# Reshaping a minibinder for a gamma-glutamylcyclotransferase family protein

The target is a gamma-glutamylcyclotransferase family protein from Verrucomicrobiales.

Target sequence: MSDERSGLVFVYGTLRKGASNHWRMEAAARRGPARVRGWLYTIDWYPGLVLDPRGDEVVGEVYEVPSKTLAALDEFEGAEFERVRAVVQPEDGKPVEAWVYAFRGGVEGRAPRRPADWLLAEE

Starting binder: PEETEEEREIREAEEEAARMEAEYDRIVEAEGLSADEATDLFLAILEKYKESPAFWFFAALMIERRDQ

In silico complex, binder last:
Amino acid sequence: MSDERSGLVFVYGTLRKGASNHWRMEAAARRGPARVRGWLYTIDWYPGLVLDPRGDEVVGEVYEVPSKTLAALDEFEGAEFERVRAVVQPEDGKPVEAWVYAFRGGVEGRAPRRPADWLLAEE
Amino acid sequence: PEETEEEREIREAEEEAARMEAEYDRIVEAEGLSADEATDLFLAILEKYKESPAFWFFAALMIERRDQ
Repeated sequence: MSDERSGLVFVYGTLRKGASNHWRMEAAARRGPARVRGWLYTIDWYPGLVLDPRGDEVVGEVYEVPSKTLAALDEFEGAEFERVRAVVQPEDGKPVEAWVYAFRGGVEGRAPRRPADWLLAEE
Repeated sequence: PEETEEEREIREAEEEAARMEAEYDRIVEAEGLSADEATDLFLAILEKYKESPAFWFFAALMIERRDQ
């Protein structure tokens, strides 16, 4: 891969603008709001996403993330999350591929959180 | 008792995603697209169908296929 850009990352939880861990994105360039399809769950004080084309439209944001920041995010997200590729649909723009931290834990028997937007009050 | 409406909608979206995959494959082969051009085609097909539920099924299908 010869692209000098480290990569696009879609974030949907505490890394979002206005959320508690957003400072971890200080070296990243925010592209704007976007959506993916999946199921958003409340894991603890943080959400987890399971990607699924049958799911809700999950609200998030896309960032251009330098490789050093991406490595730090990998460490921060830990073993509960796996960094995977997904298509995201920006609010104003063409679809793009981005990294997503997908939740690896079990969600069987849990109800998805709604609305599928971590920064809005739960319904 | 047959499939539910939800099951039918999913099946139809999956069938449309398969047609989108066939469209992609046909163009890649016919025009001999490079990897970069094939990526551009993938995203262009997604854009063309961005109002269809099949959009997300095609996206998932093609990502999974690539990761094989």

All structures and binding effects described here are computed predictions, not experimental measurements.

## Mutant 1: L46A + K50R

In the L46A + K50R variant, the binder's predicted hold on the target is much weaker than the starting design's. In the binder's second helix, Leu46 rests against target Val87 and Pro95, whereas alanine only grazes Pro95. Arg50, in the following loop, adds little, so lost hydrophobic contact is the likely cost. The starting design remains the incumbent.

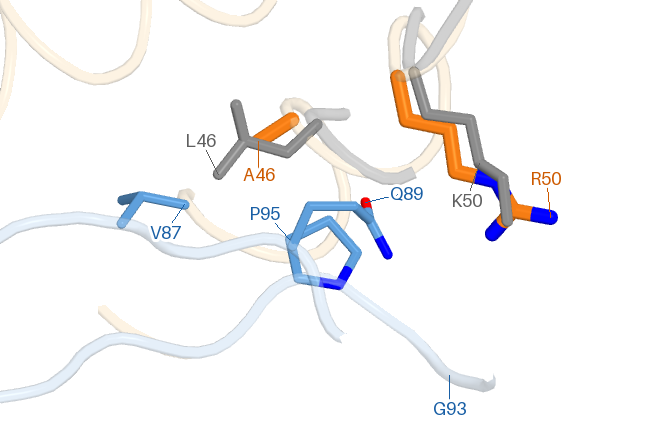
K50R and L46A near target Val87, Gln89, Gly93 and Pro95, with old side chains gray, new ones orange and target residues blue. These views use one predicted model apiece and draw its polar contacts as dashes; the description keeps to bonds found in a majority of the models.

## Mutant 2: K50A + R66E

The K50A + R66E mutant should bind far less avidly than the incumbent. On the binder's third helix, Arg66 forms a salt bridge with target Glu97 while lying near the like-charged Arg85. Glutamate reverses this, pairing with Arg85 but facing Glu97, so a charge conflict remains. Ala50 brushes target Gln89 just as lysine does.

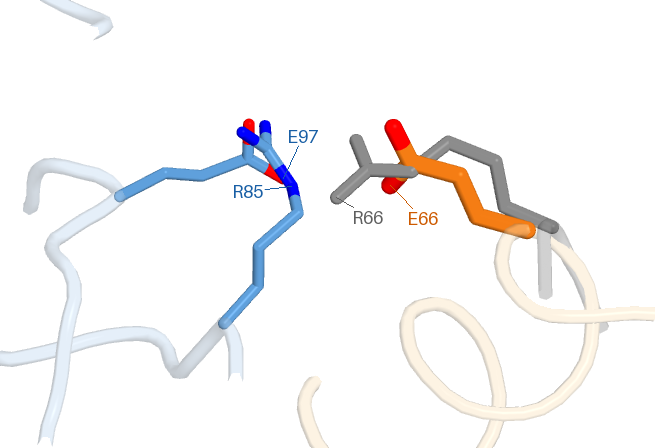
R66E beside target Arg85 and Glu97.

## Mutant 3: E9K + A60F

The binder with E9K + A60F should bind more avidly than the incumbent. Ala60, in the third helix, reaches only target Pro53, while phenylalanine also meets Arg37, Leu51 and Asp52. Binder Trp56 gains contact with target Val87. Position 9, in the first helix, makes no lasting contact either way, so the ring probably explains the gain by covering more surface. Both substitutions carry forward.

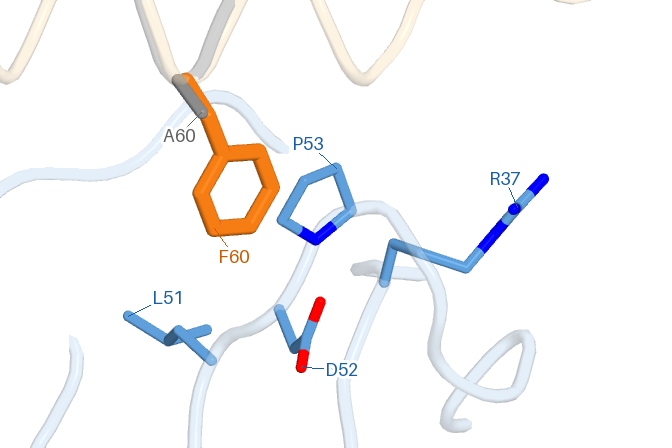
A60F with target Arg37, Leu51, Asp52 and Pro53.

## Mutant 4: L46V + F55I + F60S + R66V

Scored against the incumbent, this variant has far worse predicted binding. It shrinks the binder's Leu46, removes the Phe55 and Phe60 rings that cover target Pro95 and Pro53, and gives up the Arg66 salt bridge. No reliable bound arrangement emerges, and the losses cannot be separated.

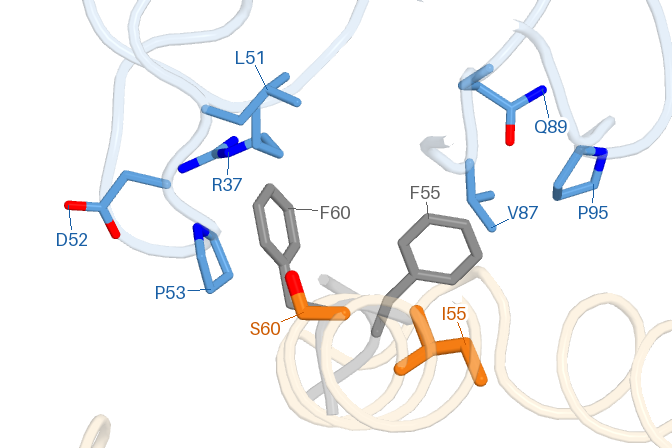
F60S and F55I with target Arg37, Leu51, Pro53, Val87 and Pro95.

## Mutant 5: E47D + F60P

With E47D + F60P, predicted binding appears greatly diminished. Asp47, in the second helix, keeps glutamate's contact with target Pro95 and adds Lys94. Pro60, however, loses everything the phenylalanine touches, and binder Trp56 leaves target Val87 and Val88. Proline is the likelier culprit, since it also lacks the backbone hydrogen-bond donor that a helix needs.

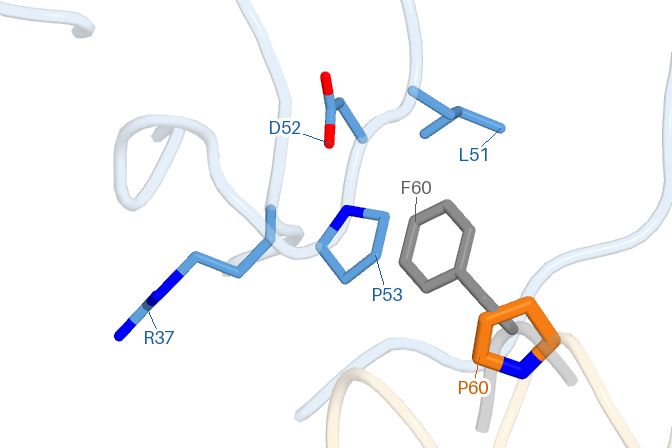
F60P near target Arg37, Leu51, Asp52 and Pro53.

## Mutant 6: F55L + A59Y + F60R + R66H

In this variant, the predicted hold is much weaker, and the binder's placement is uncertain. Tyrosine may be too bulky for position 59, where alanine lies against target Val87, and Arg60 would bring positive charge toward target Arg37. Binder Phe55 and Arg66 also go, leaving several possible causes.

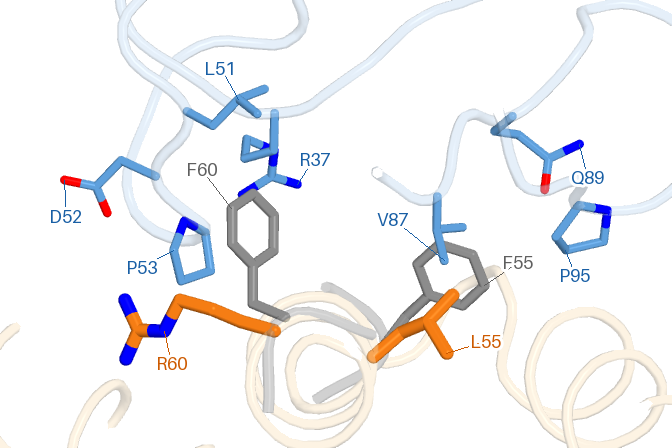
F60R and F55L, overlaid on the earlier design's pose, with target Arg37, Pro53, Val87 and Pro95.

## Mutant 7: L46A + F60Y + R66E

This mutant should bind far less avidly than the incumbent. Tyr60 retains the ring's contacts and adds a hydrogen bond to the backbone of target Arg37. But Ala46 again gives up target Val87, and Glu66 faces Glu97, now without a salt bridge to Arg85. These losses could mask an acceptable tyrosine.

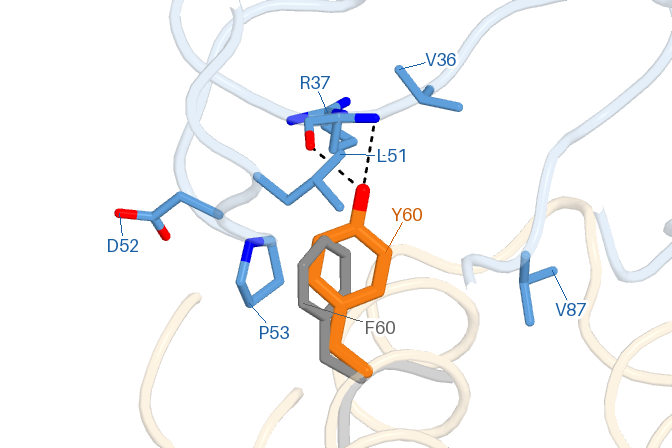
F60Y with target Arg37, Leu51, Asp52 and Pro53.

## Mutant 8: E47P + F55L + I63M

A binder with these substitutions should bind much less avidly than the incumbent. Pro47 trades target Pro95 for Lys94, and Leu55 still meets Pro95. In the third helix, Met63 keeps isoleucine's contacts with target Arg85 and Glu97 and adds Ala86. Elsewhere, binder Ile10 loses target Arg54, and Phe60 loses Arg37. These modest shifts do not readily explain so large a drop, though proline may strain the second helix.

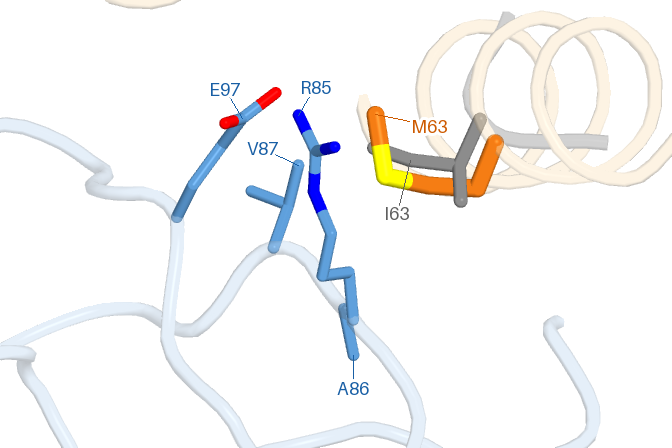
I63M with target Arg85, Ala86, Val87 and Glu97.

## Mutant 9: W56F + R66M

Compared with the incumbent, W56F + R66M is judged far worse in predicted binding, with no dependable model of the complex. Trp56, in the binder's third helix, spans target Val36, Arg37, Pro53 and Val87 through Gln89. A smaller ring probably cannot cover this area, and uncharged Met66 cannot replace the salt bridge to target Glu97.

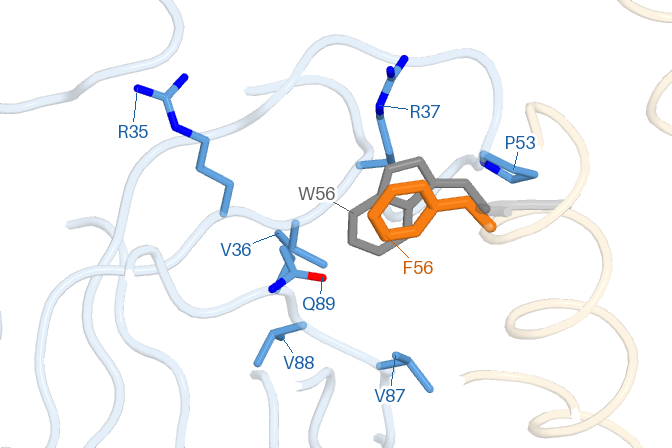
W56F with target Val36, Arg37, Pro53, Val87 and Gln89.

## Mutant 10: W56L + F57I + I63H

In the presence of these substitutions, modelled binding appears sharply diminished, and the binder again has no clear placement. Besides Trp56, it loses the Phe57 ring that lies over target Pro53 and Arg54, while Ile63 becomes more polar. Arg66 is intact, so its salt bridge does not seem sufficient by itself.

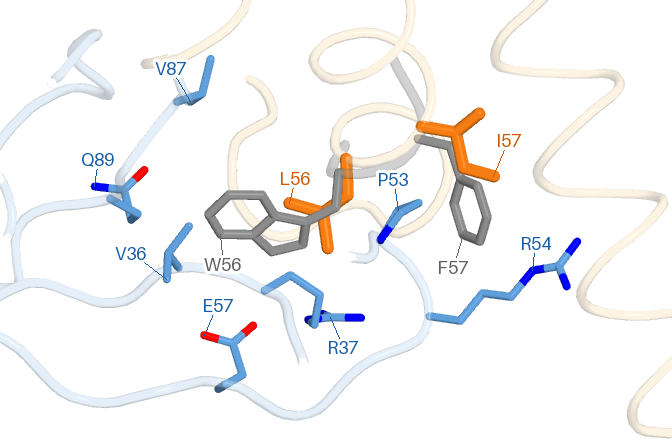
W56L and F57I, overlaid on the earlier design's pose, with target Arg37, Pro53, Arg54 and Gln89.

## Mutant 11: F42M + E47D + K50R + A59S

In this variant, the predicted hold on the target is stronger. Arg50 forms a hydrogen bond to the backbone of target Gly93, whereas the incumbent's lysine has no lasting contact. Asp47 adds target Lys94 to Pro95, and Ser59 stays against Val87. In the second helix, Met42 only skims target Val87 and Glu97, which phenylalanine contacts fully, but neighboring Leu43 now meets Val87 and Val96. Binder Trp56 loses target Val87 and Val88.

No single substitution can be credited. K50R and E47D also occur in mutants 1 and 5, a reminder that a substitution's companions can decide the result. All four carry forward.

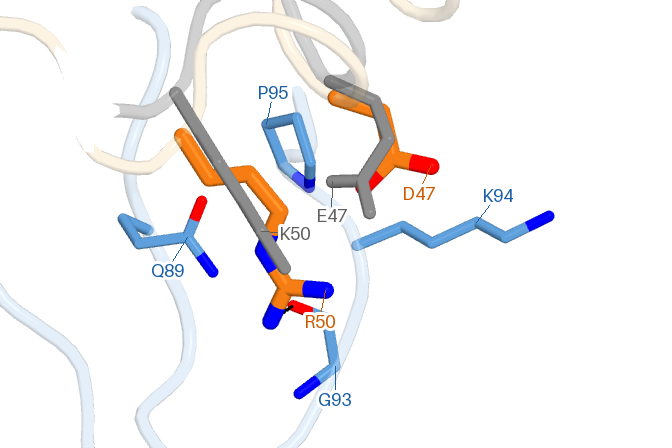
E47D and K50R with target Gln89, Gly93, Lys94 and Pro95.

## Mutant 12: I10D + W56K

The I10D + W56K mutant should bind less avidly than the incumbent. In the first helix, Asp10 turns isoleucine's contact with target Arg54 into a salt bridge. Lys56, though, abandons target Val36 and Gln89 and places positive charge beside Arg37. Repulsion and reduced coverage plausibly outweigh the new ion pair.

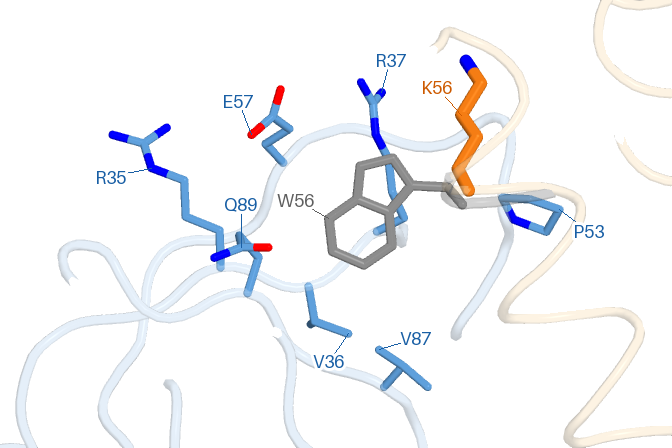
W56K with target Val36, Arg37, Pro53 and Gln89.

## Mutant 13: A18D + A54G + L61R

The binder with A18D + A54G + L61R should bind more avidly than the incumbent. Position 18, in the first helix, and positions 54 and 61, in the third, make no persistent target contact before or after. Binder Trp56 regains target Val88, but the contacts otherwise leave the gain unexplained. All three carry forward.

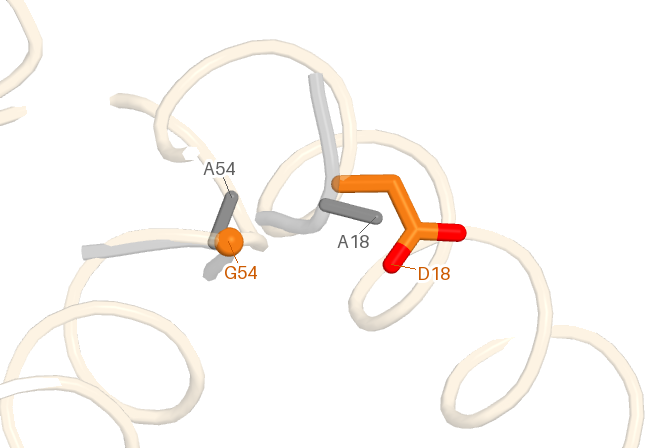
A18D and A54G, with no target residue close enough to be drawn.

## Mutant 14: R50V + S59T

Set against the incumbent, R50V + S59T has far worse predicted binding. Valine's side chain cannot donate the hydrogen bond to target Gly93 and merely brushes Gln89. Thr59 still meets target Val87, but its extra methyl may disturb the fit, as binder Ile63 loses target Glu97.

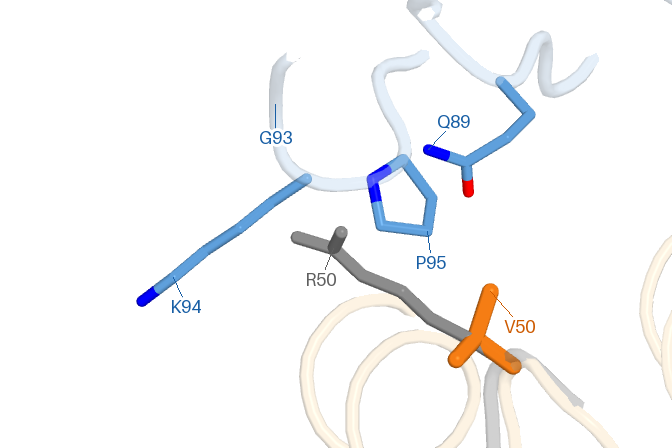
R50V near target Gln89, Gly93, Lys94 and Pro95.

## Mutant 15: R50M + I63N + D67L

With these substitutions, predicted binding appears diminished. Met50 exchanges the bond to target Gly93 for contact with Pro95. Asn63 hydrogen-bonds to the backbone of target Arg85 but gives up isoleucine's packing against Arg85, Val87 and Glu97, which may be a poor trade. Near the binder's end, Leu67 loses aspartate's faint touch on Arg85.

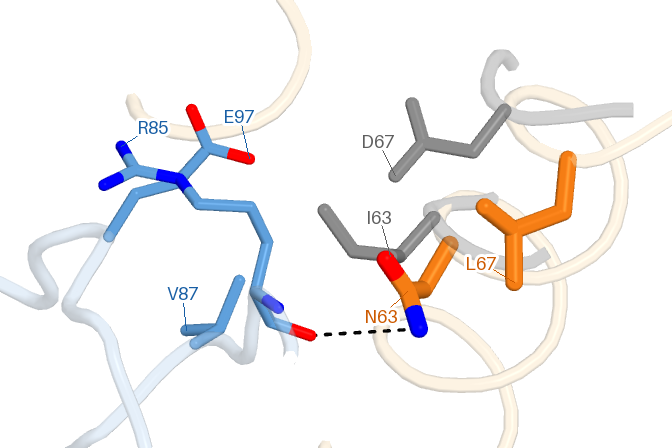
I63N and D67L with target Arg85, Val87 and Glu97.

## Mutant 16: R50W + F55Y + F60W

In this variant, the predicted hold is weaker. Trp50 finds no stable partner, and Tyr55 leaves target Pro95 to hydrogen-bond with Gln89. Trp60 retains only target Pro53, losing Arg37, Leu51 and Asp52. Shape seems to matter here, since the larger ring reaches less of the target.

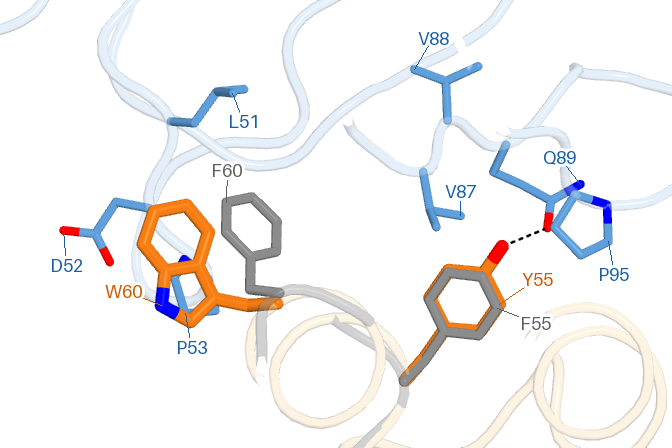
F60W and F55Y with target Leu51, Asp52, Pro53, Gln89 and Pro95.

## Mutant 17: M42L + F57I + I63E

This mutant should bind less avidly than the incumbent. Leu42 stays marginal, like methionine. Ile57 loses target Arg54 and hardly reaches Pro53, while Glu63 leaves Val87 and sets negative charge beside Glu97. Binder Trp56 also loses the hydrogen bond it makes to target Glu57 in the incumbent. Poorer packing and repulsion may both contribute.

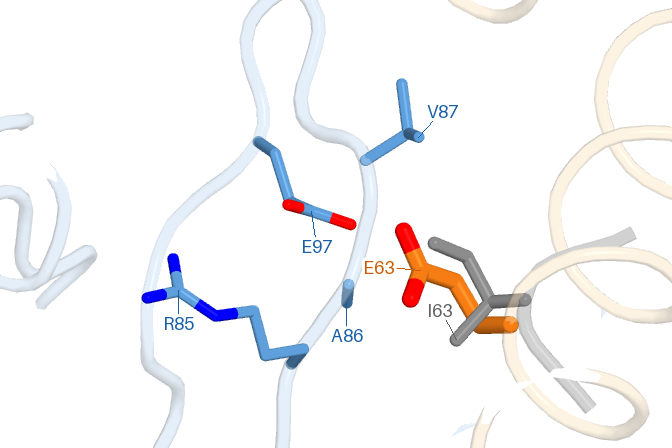
I63E with target Arg85, Ala86, Val87 and Glu97.

## Mutant 18: L43F + L46N + F55L + R66S

A binder carrying these substitutions should bind far less avidly than the incumbent. Phe43 shifts toward target Pro95 and Glu97. Both it and Asn46 leave Val87, while Leu55 loses Pro95. Ser66 gives up the salt bridge to target Glu97 for a hydrogen bond to Arg85, which also pairs with binder Asp67. The new polar contacts apparently cannot make up for these losses.

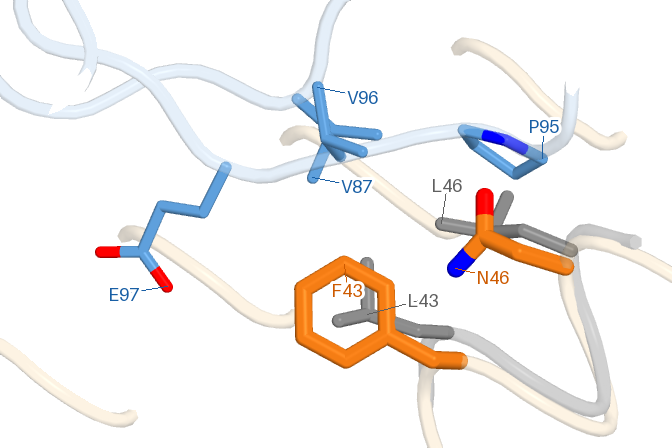
L43F and L46N with target Val87, Pro95, Val96 and Glu97.

## Mutant 19: L43Y + W56R + R66S

Measured only by prediction, this variant's binding is judged far worse than the incumbent's. Tyr43 hydrogen-bonds to target Glu97 but leaves Val87, and Ser66 again swaps the salt bridge for a bond to Arg85. Arg56 bonds to the backbone of target Pro53, yet sheds most of tryptophan's contacts and sits beside Arg37. As with lysine, positive charge seems ill suited to this position.

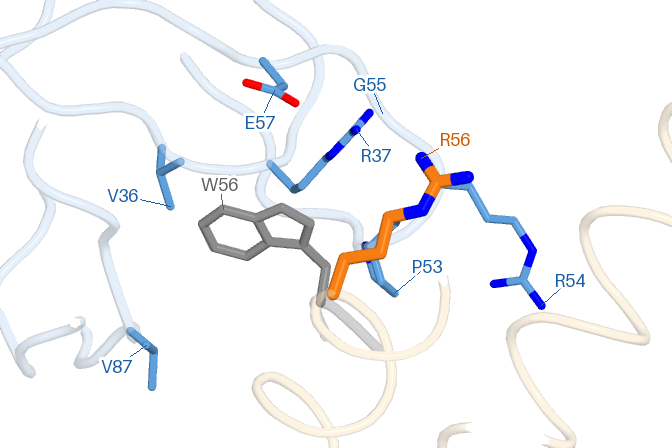
W56R with target Val36, Arg37, Pro53 and Glu57.

## The final design

The best design is mutant 13, which combines E9K + A18D + F42M + E47D + K50R + A54G + A59S + A60F + L61R. It is predicted to bind far better than the starting design, with a confidently modelled interface.

Final binder: PEETEEERKIREAEEEADRMEAEYDRIVEAEGLSADEATDLMLAILDKYRESPGFWFFSFRMIERRDQ

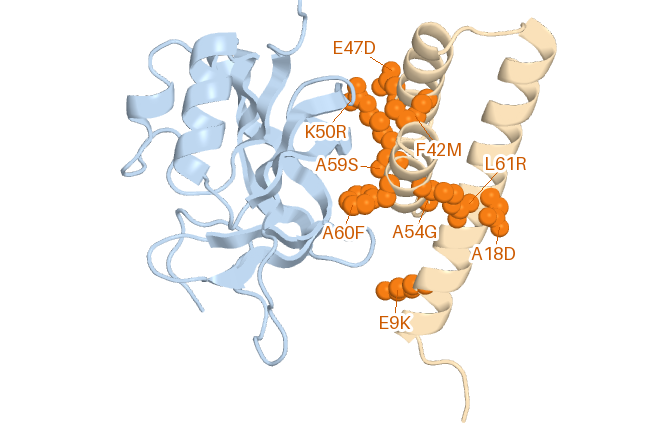
The whole final complex, with the target pale blue, the binder pale orange and side chains that differ from the start as orange spheres.

## What this target wants from a binder

Every mutant combines substitutions, so preferences at individual positions are inferences.

The predictions favor aromatic side chains around the target's Pro53 loop and the neighboring strands. Binder Trp56 makes the broadest contact, from target Arg35 through Arg37 across to Gln89, and hydrogen-bonds to Glu57. Phe60 covers Arg37 and Leu51 through Pro53, while Phe57 lies over Pro53 and Arg54, with Ile10 also against Arg54.

Around target Val87 and Pro95, they favor hydrophobic Leu43, Leu46, Phe55 and Ile63 on the binder, with a small residue such as serine at 59. At the edges, they favor Asp47 beside target Lys94, Arg50 reaching the Gly93 backbone, and Arg66 paired with Glu97 despite the nearby Arg85.

The predictions argue against shrinking Leu46 or Trp56, putting positive charge at 56 or 60 near target Arg37, placing acids at 63 or 66 near Glu97, and introducing proline into the contacting helices. Above all, they favor preserving close packing: mutants that give it up fare worse even when they gain a hydrogen bond or salt bridge.